The target is a bacterial RusA family crossover junction endodeoxyribonuclease: MTYICQEIKGVPYSKHKRRGKVTAPAEWTQKIIDQTKDLPRVKEACVLNITFLLPPDKFPTDFPYGPDLDNLLKRFLDALNRTIFSETSGKDSCIVSLNVMKTKVESESVAGALLEVLPVSIT

The starting design is a 91-residue minibinder: MKRKRFREYPIDFEDAETKEELERLIKEKAEEIIKEIKEEFEELSEGDEELKKILDKAYELSAQWIRNRFRFAAKHGIKNVDLKHVIFVEN

This is the structural model for those sequences.
Amino acid sequence: MTYICQEIKGVPYSKHKRRGKVTAPAEWTQKIIDQTKDLPRVKEACVLNITFLLPPDKFPTDFPYGPDLDNLLKRFLDALNRTIFSETSGKDSCIVSLNVMKTKVESESVAGALLEVLPVSIT
Amino acid sequence: MKRKRFREYPIDFEDAETKEELERLIKEKAEEIIKEIKEEFEELSEGDEELKKILDKAYELSAQWIRNRFRFAAKHGIKNVDLKHVIFVEN
């Protein structure tokens, strides 16, 4: 049974950037890969819980708040498919249920994602 | 990634005027979401005892997480929450 509880440091990105530091989204992907590459590989049915920790300039007060949650999730899962889900046929197809939320933190120094993978035991 | 069903809950409590009202609204919304998830898992697992065991456990883990996250939001006066719940129960 594989259990993962990992804080992943870095500023979360959802989309390609056409202006400014256009490498920042790919750098976030690489930070996810680097911080999860040594974690156990998930091969059984699981629940996946993700909290994105967004710095103030990415968590505005307007609704909907900040980067699109679906796009944040897509990039994050694409990275995890190279690491913790890389040894499962269909990659993240072992996820039975996924819960994802975004929340605000005070600065980039504490930005990141909280990752939990919880096995679903049937015995 | 194969996706079966999505429920997204863009939640706005800007009308809350006090911390006590915010806490009440957050807790009520969390329990509403959790109830919807339970009903959906019961529907998906109808007539399949093995799937029901899997989804009952997934429900327990999801409900605990949602309550903890919404409690955190209430404690910190967060009036705006964007939660996404995804189910991947596909053969």

The site centers on the target's strand from Ser97 to Lys104. The binder's second strand pairs with it through backbone hydrogen bonds, while the binder's second helix lies across the target's Val47, Asn49, Met101 and Leu118. Every structure and outcome here is computed, and none is measured in an assay. Each trial is compared with the working design, the best one up to that point.

## Trial 1: positions 57 and 62

In the binder's second helix, Lys57 rests on the target's Val120, and Ser62 hydrogen-bonds to the target's Asn99. Do asparagine in place of Lys57 and histidine in place of Ser62 strengthen the binder's hold?

No, predicted binding gets weaker, and both edits are dropped. No reliable bound arrangement emerges, so contacts cannot explain the loss.

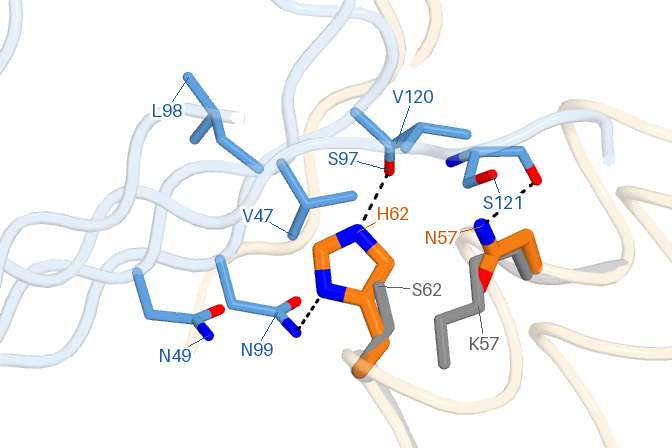
Asparagine at 57 and histidine at 62 near the target's Asn99 and Val120, with old side chains gray, new ones orange and target residues blue. Only one of the repeated predictions is pictured each time, with dashes for its possible hydrogen bonds; the description keeps to bonds found in a majority of the models.

## Trial 2: position 76

His76, also in the binder's second helix, makes no lasting contact with the target. Weaker or stronger: the binder with arginine in place of His76?

Stronger, by prediction, and Arg76 joins the working design. Arginine makes no lasting contact either, so the interface offers no explanation.

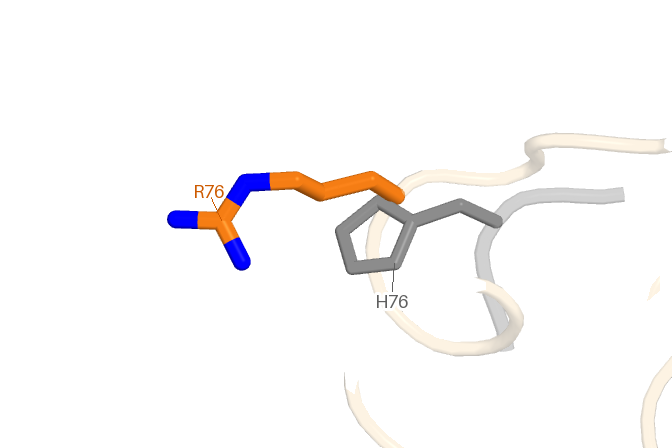
Arginine in place of His76, with no target residue near enough to draw.

## Trial 3: position 85

His85, on the binder's second strand, hydrogen-bonds to the target's Asn99. What would you expect from asparagine in place of His85?

Expect roughly unchanged binding; His85 stays. Asparagine bonds to the target's Ser97 as well as Asn99, and the binder's Asn80 meets the target's Phe59. A hydrogen bond that merely replaces one to water may bring little gain.

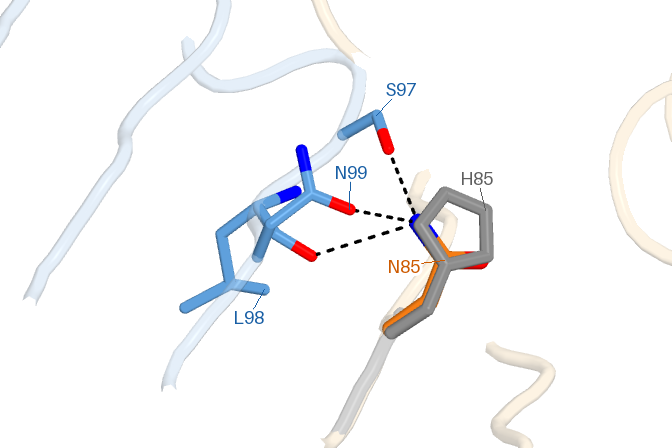
Asparagine in place of His85, beside the target's Ser97, Leu98 and Asn99.

## Trial 4: position 61

The binder's helical Leu61 lies against the target's Val47 and Leu118. True or false: isoleucine in place of Leu61 strengthens binding.

True, predicted binding improves, and Ile61 is kept. It touches the same residues. Isoleucine is equally large and hydrophobic but branches nearer the backbone, so its shape may suit this nonpolar patch better.

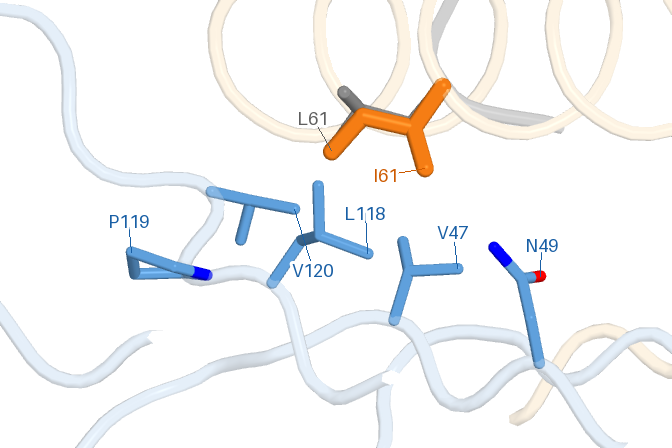
Isoleucine in place of Leu61, near the target's Val47 and Leu118.

## Trial 5: positions 65 and 83

The binder's helical Trp65 spans the target's Asn49, Asn99, Val100 and Met101, and Leu83 on the binder's strand also touches Met101. If we swap in asparagine in place of Trp65 and tyrosine in place of Leu83, does the binder hold on any differently?

Yes, it is predicted to lose much of its hold, and neither edit stays. Asn65 reaches only the target's Asn49. Tyr83 touches the target's Met101 and hydrogen-bonds to Asn99, while the binder's His85 shifts its bond from there to the target's Ser97. Losing the broad tryptophan ring is a plausible cause, though tyrosine may contribute.

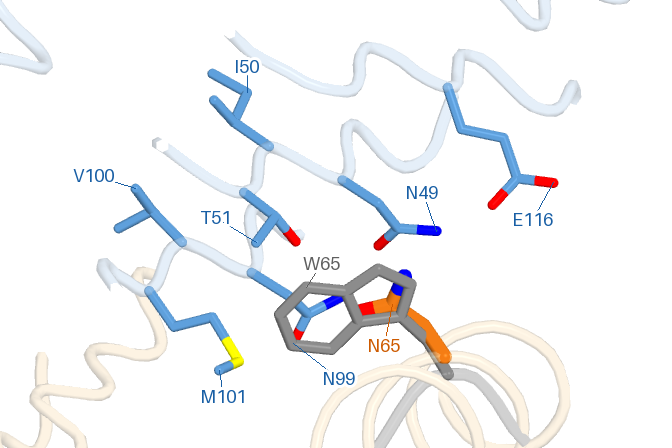
Asparagine in place of Trp65, with the target's Asn49, Asn99, Val100 and Met101.

## Trial 6: positions 57 and 73

Along the binder's second helix, Lys57 touches the target's Val120, and Ala73 has no consistent partner. Do glutamine in place of Lys57 and asparagine in place of Ala73 strengthen the hold?

Yes, they strengthen predicted binding, and both are carried forward. Gln57 lies against the target's Val120 and Ser121 and hydrogen-bonds to the Ser121 backbone. Asn73 bonds to the target's Thr103, although the binder's Lys53 leaves the target's Ile122. Either amide, or both, may help anchor the helix.

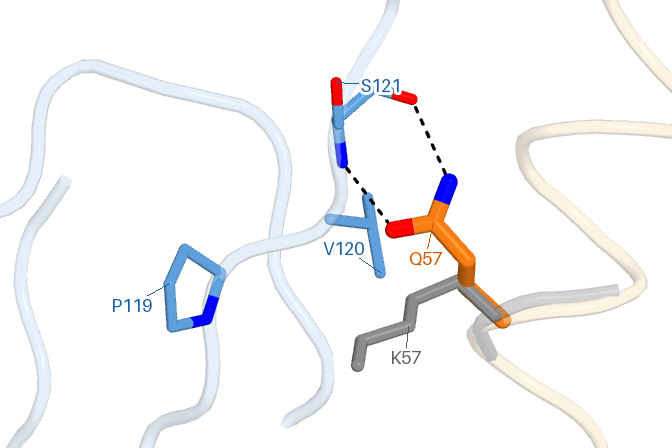
Glutamine in place of Lys57, beside the target's Pro119, Val120 and Ser121.

## Trial 7: positions 83 and 84

On the binder's strand, Leu83 touches the target's Met101, while Lys84 forms a salt bridge with the target's Asp70 and pairs backbones with Val100. Weaker or stronger: the binder with lysine in place of Leu83 and tyrosine in place of Lys84?

Much weaker, in the prediction, so both are discarded. The new residues only graze the target. The salt bridge and backbone pairing vanish, as does the backbone bond from the binder's Asp82 to the target's Lys102. Despite new contacts at the binder's His85 and Ile87, this end of the strand appears to come loose.

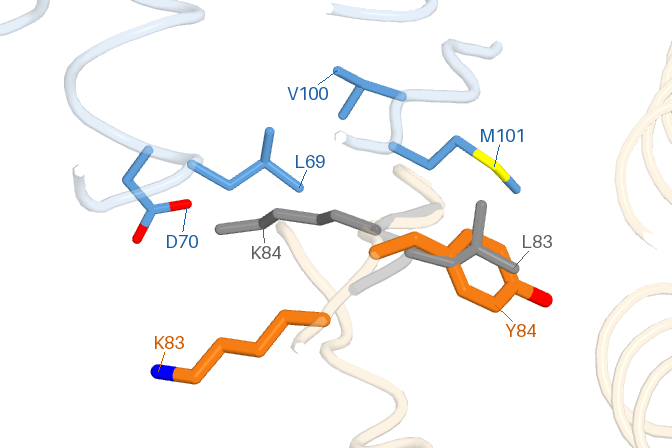
Lysine at 83 and tyrosine at 84, with the target's Leu69, Asp70, Val100 and Met101.

## Trial 8: position 69

The binder's helical Arg69 lies across the target's Thr51 and Met101. What would you expect from histidine in place of Arg69?

Expect much weaker binding; Arg69 stays. Histidine still touches the target's Met101 and hydrogen-bonds to Thr51, so the contacts hardly account for so large a drop. Arginine's reach or positive charge may matter.

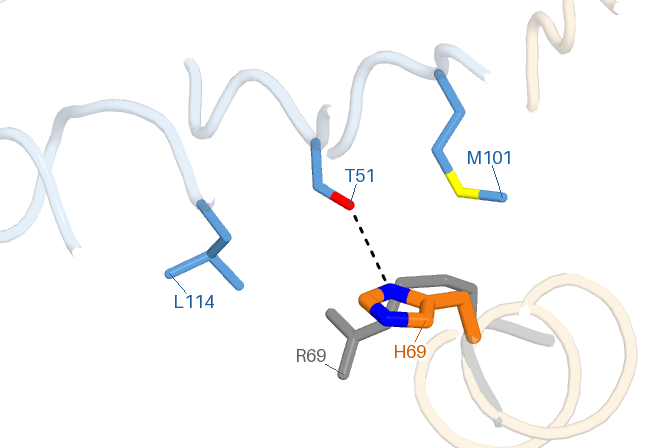
Histidine in place of Arg69, near the target's Thr51, Met101 and Leu114.

## Trial 9: positions 61 and 65

The binder's Ile61 covers the target's Val47 and Leu118, and its Trp65 covers Asn49 and Asn99 through Met101 on the target. True or false: glutamate in place of Ile61 with arginine in place of Trp65 strengthens binding.

False; predicted binding gets far weaker, and the pair is rejected. The binder has no dependable placement on the target. Charged groups are costly to bury and probably substitute poorly for these hydrophobic side chains, though their separate effects are unknown.

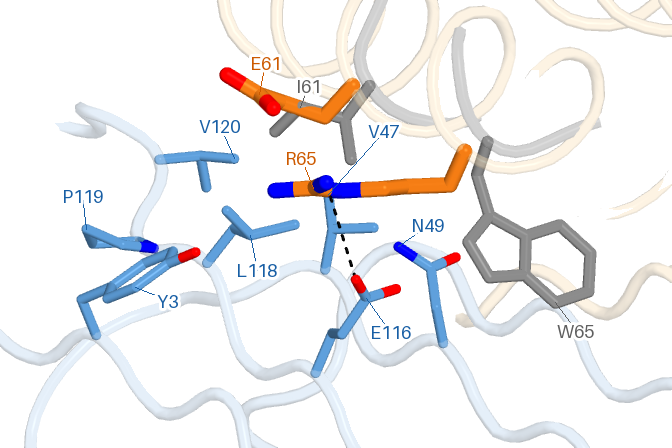
Glutamate at 61 and arginine at 65, with the target's Val47, Asn49, Glu116 and Leu118.

## Trial 10: position 85

The binder's His85 still hydrogen-bonds to the target's Asn99. If we swap in methionine in place of His85, does the binder hold on any differently?

Not really; predicted binding is about the same, and histidine remains. Methionine only brushes the target's Leu98 and Asn99. Together with the asparagine result, this suggests that hydrogen bonds from this side chain add little.

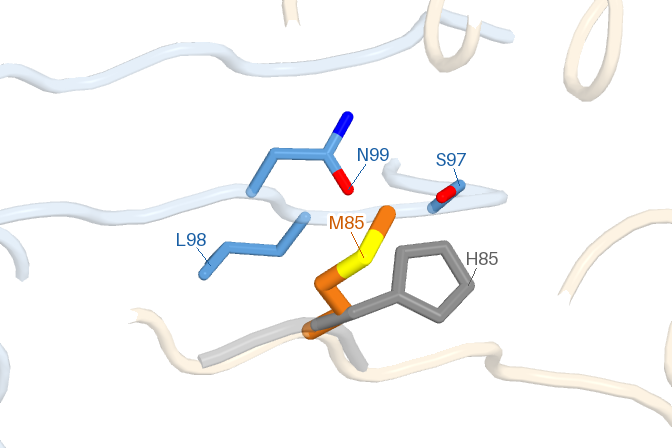
Methionine in place of His85, beside the target's Ser97, Leu98 and Asn99.

## Trial 11: positions 11 and 62

Ile11, on the binder's first strand, grazes the target's Phe63, and the binder's Ser62 bonds to the target's Asn99. Do aspartate in place of Ile11 and histidine in place of Ser62 strengthen the hold?

No, predicted binding weakens, and neither is kept. Asp11 has no lasting contact, whereas His62 hydrogen-bonds to the target's Asn49, Ser97 and Asn99. However, the binder's Trp65, Arg69 and Val81 lose contact with the target's Val100, Thr51 and Met101, respectively. The bulkier histidine may displace the helix, but it is never tested alone.

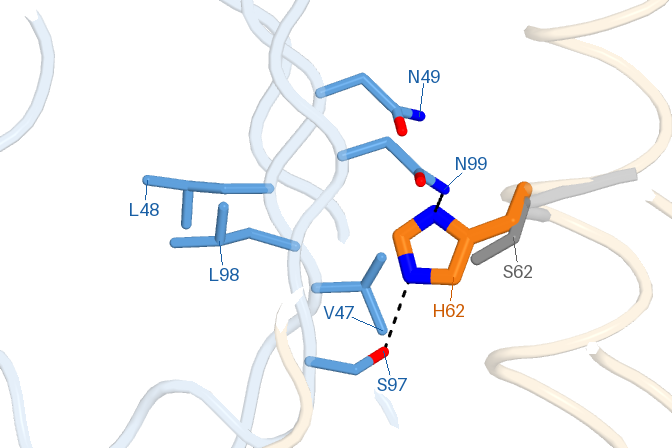
Histidine in place of Ser62, among the target's Val47, Asn49, Ser97 and Asn99.

## Trial 12: positions 61 and 86

The binder's Ile61 touches the target's Val47 and Leu118. Its strand residue Val86 sits against the target's Leu98, with backbone bonds to Leu98 and Ser97. Weaker or stronger: the binder with serine in place of Ile61 and isoleucine in place of Val86?

Weaker, as modelled, so the working design stands. Ser61 misses the target's Leu118, Ile86 keeps Leu98 but loses the Ser97 bond, and the binder's Arg69 leaves the target's Thr51. Small, polar serine probably covers the patch poorly, though either edit could be responsible.

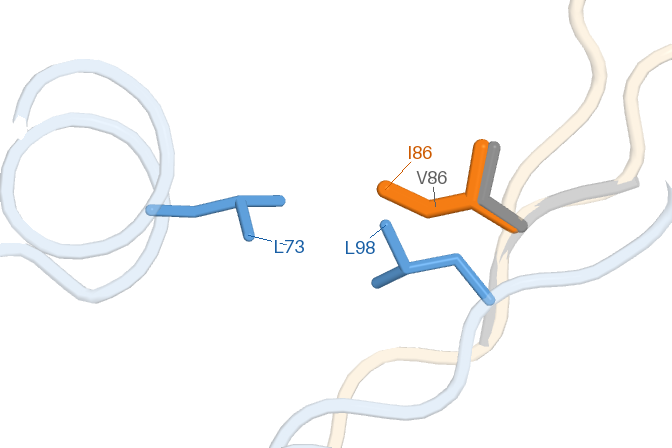
Isoleucine in place of Val86, with the target's Leu73 and Leu98.

## Trial 13: positions 54 and 61

In the binder's second helix, Ile54 touches the target's Val96 and Ile122, and Ile61 the target's Val47 and Leu118. What would you expect from leucine in place of Ile54 and glutamine in place of Ile61?

Expect far weaker binding; both isoleucines stay. Leu54 trades the target's Ile122 for Val120. Gln61 keeps its partners and bonds to the target's Pro119 backbone, while the binder's Arg69 loses the target's Thr51. A polar amide on a hydrophobic patch may cost more than its bond returns, and the shift at 54 could also hurt.

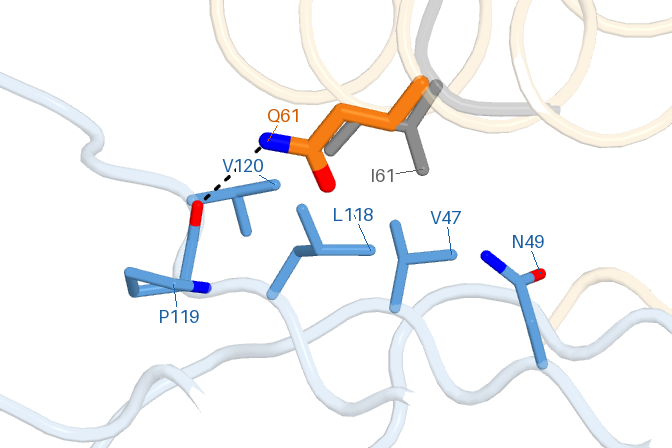
Glutamine in place of Ile61, near the target's Val47, Leu118 and Pro119.

## Trial 14: positions 61 and 78

The binder's Ile61 rests on the target's Val47 and Leu118, and Ile78, in a binder loop, skims the target's Thr103 and Lys104. True or false: valine in place of Ile61 with glutamate in place of Ile78 strengthens binding.

False; computed binding gets weaker, and both are dropped. Each position keeps its partners, and the binder's Arg76 gains a bond to the target's Lys104 backbone, so the contacts leave the loss unexplained. Valine may be too short, or glutamate may suit the loop poorly.

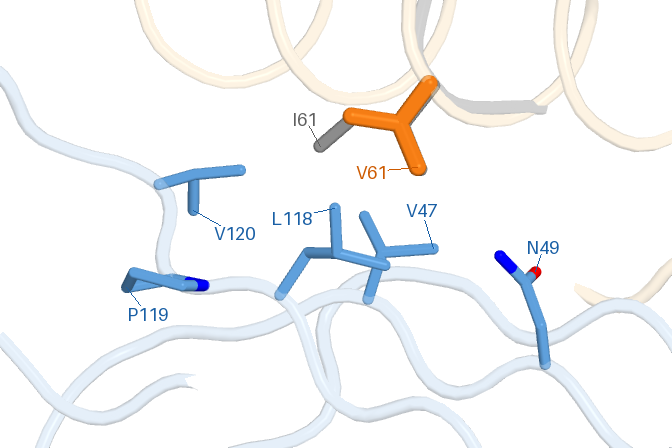
Valine in place of Ile61, near the target's Val47 and Leu118.

## Trial 15: positions 2 and 10

On the binder's first strand, Lys2 hydrogen-bonds to the backbone of the target's Ser93, and Pro10 touches the target's Phe63. If we swap in arginine in place of Lys2 and leucine in place of Pro10, does the binder hold on any differently?

Yes, it is predicted to hold on better, and both edits are adopted. Arg2 lies against the target's Ser93 and bonds to the backbones of both Ser93 and Ile95. Leu10 keeps the target's Phe63, while the binder's Val81 leaves the target's Met101. Arginine's forked tip can bridge backbone oxygens, and leucine generally suits a strand better than proline, so either may help.

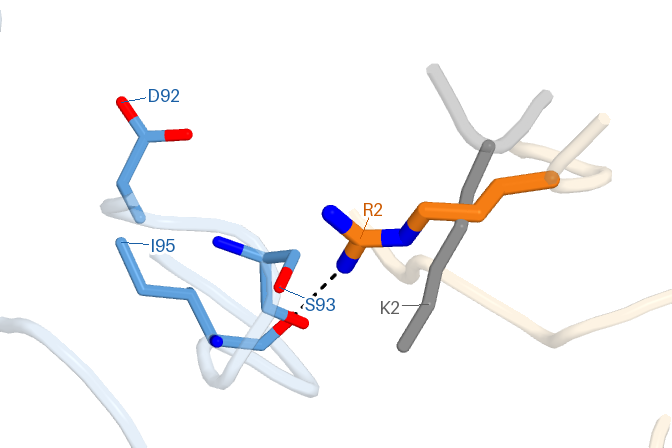
Arginine in place of Lys2, beside the target's Asp92, Ser93 and Ile95.

## Trial 16: position 82

Asp82, on the binder's second strand, touches the target's Leu69 and Lys102, forming both a salt bridge and a backbone bond with Lys102. Does valine in place of Asp82 strengthen the hold?

No, predicted binding stays roughly where it was, and Asp82 is retained. Valine keeps the packing and backbone bond without the salt bridge. Elsewhere, the binder's Gln57 and Val81 gain contacts while its Arg69 and Asn73 lose some. The salt bridge seems dispensable, or its loss is offset.

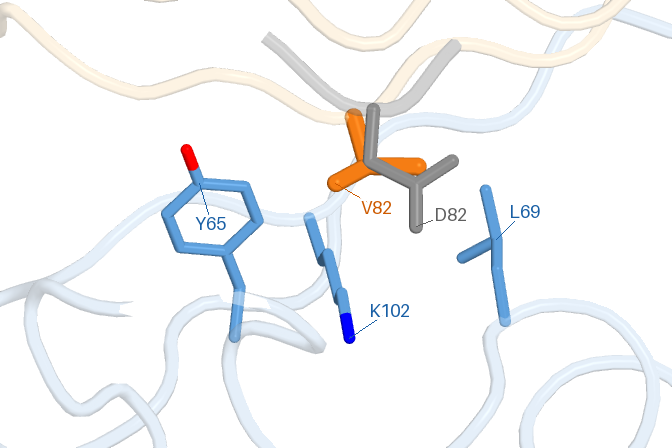
Valine in place of Asp82, with the target's Tyr65, Leu69 and Lys102.

## The best design

The best design comes from trial 15 and carries Arg2, Leu10, Gln57, Ile61, Asn73 and Arg76. Its interface is modelled with confidence, and its predicted binding is far better than that of the starting design.

Its sequence is: MRRKRFREYLIDFEDAETKEELERLIKEKAEEIIKEIKEEFEELSEGDEELKKILDQAYEISAQWIRNRFRFNAKRGIKNVDLKHVIFVEN

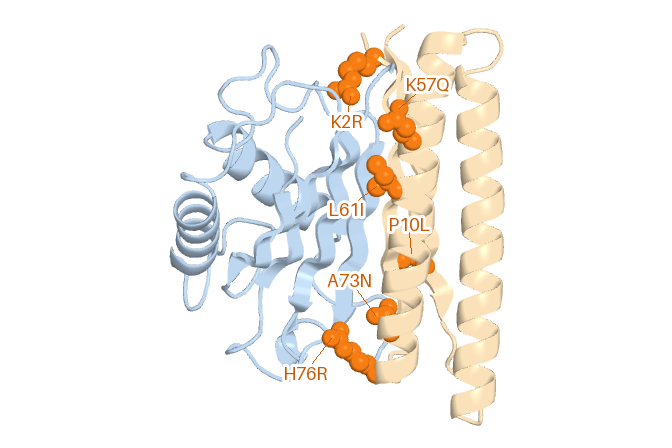
The final complex, with the target pale blue, the binder pale orange and side chains that differ from the start as orange spheres.

## What this target wants

The predictions favor a binder strand paired with the target's Val96, Leu98, Val100 and Lys102, beside a helix that covers the neighboring hydrophobic surface. On that helix they favor isoleucine at 61 against the target's Val47 and Leu118, and a long arginine at 69 across Thr51 and Met101. Paired edits also point to keeping a large aromatic at binder position 65, a small serine at 62, a hydrophobic residue at 83, and lysine at 84 facing the target's Asp70.

At the margins, the predictions favor the binder's Gln57 with Asn73, and Arg2 with Leu10, pairs that add hydrogen bonds to the target. Arg76 is favored without an evident reason. Binder positions 82 and 85 tolerate the substitutions tried.

The predictions argue against histidine at binder position 69 and, from paired edits only, against smaller, polar or charged residues at 61, asparagine or arginine at 65, histidine at 62, and changes that loosen the paired strand. Extra hydrogen bonds alone do not guarantee better predicted binding, particularly where existing packing is lost.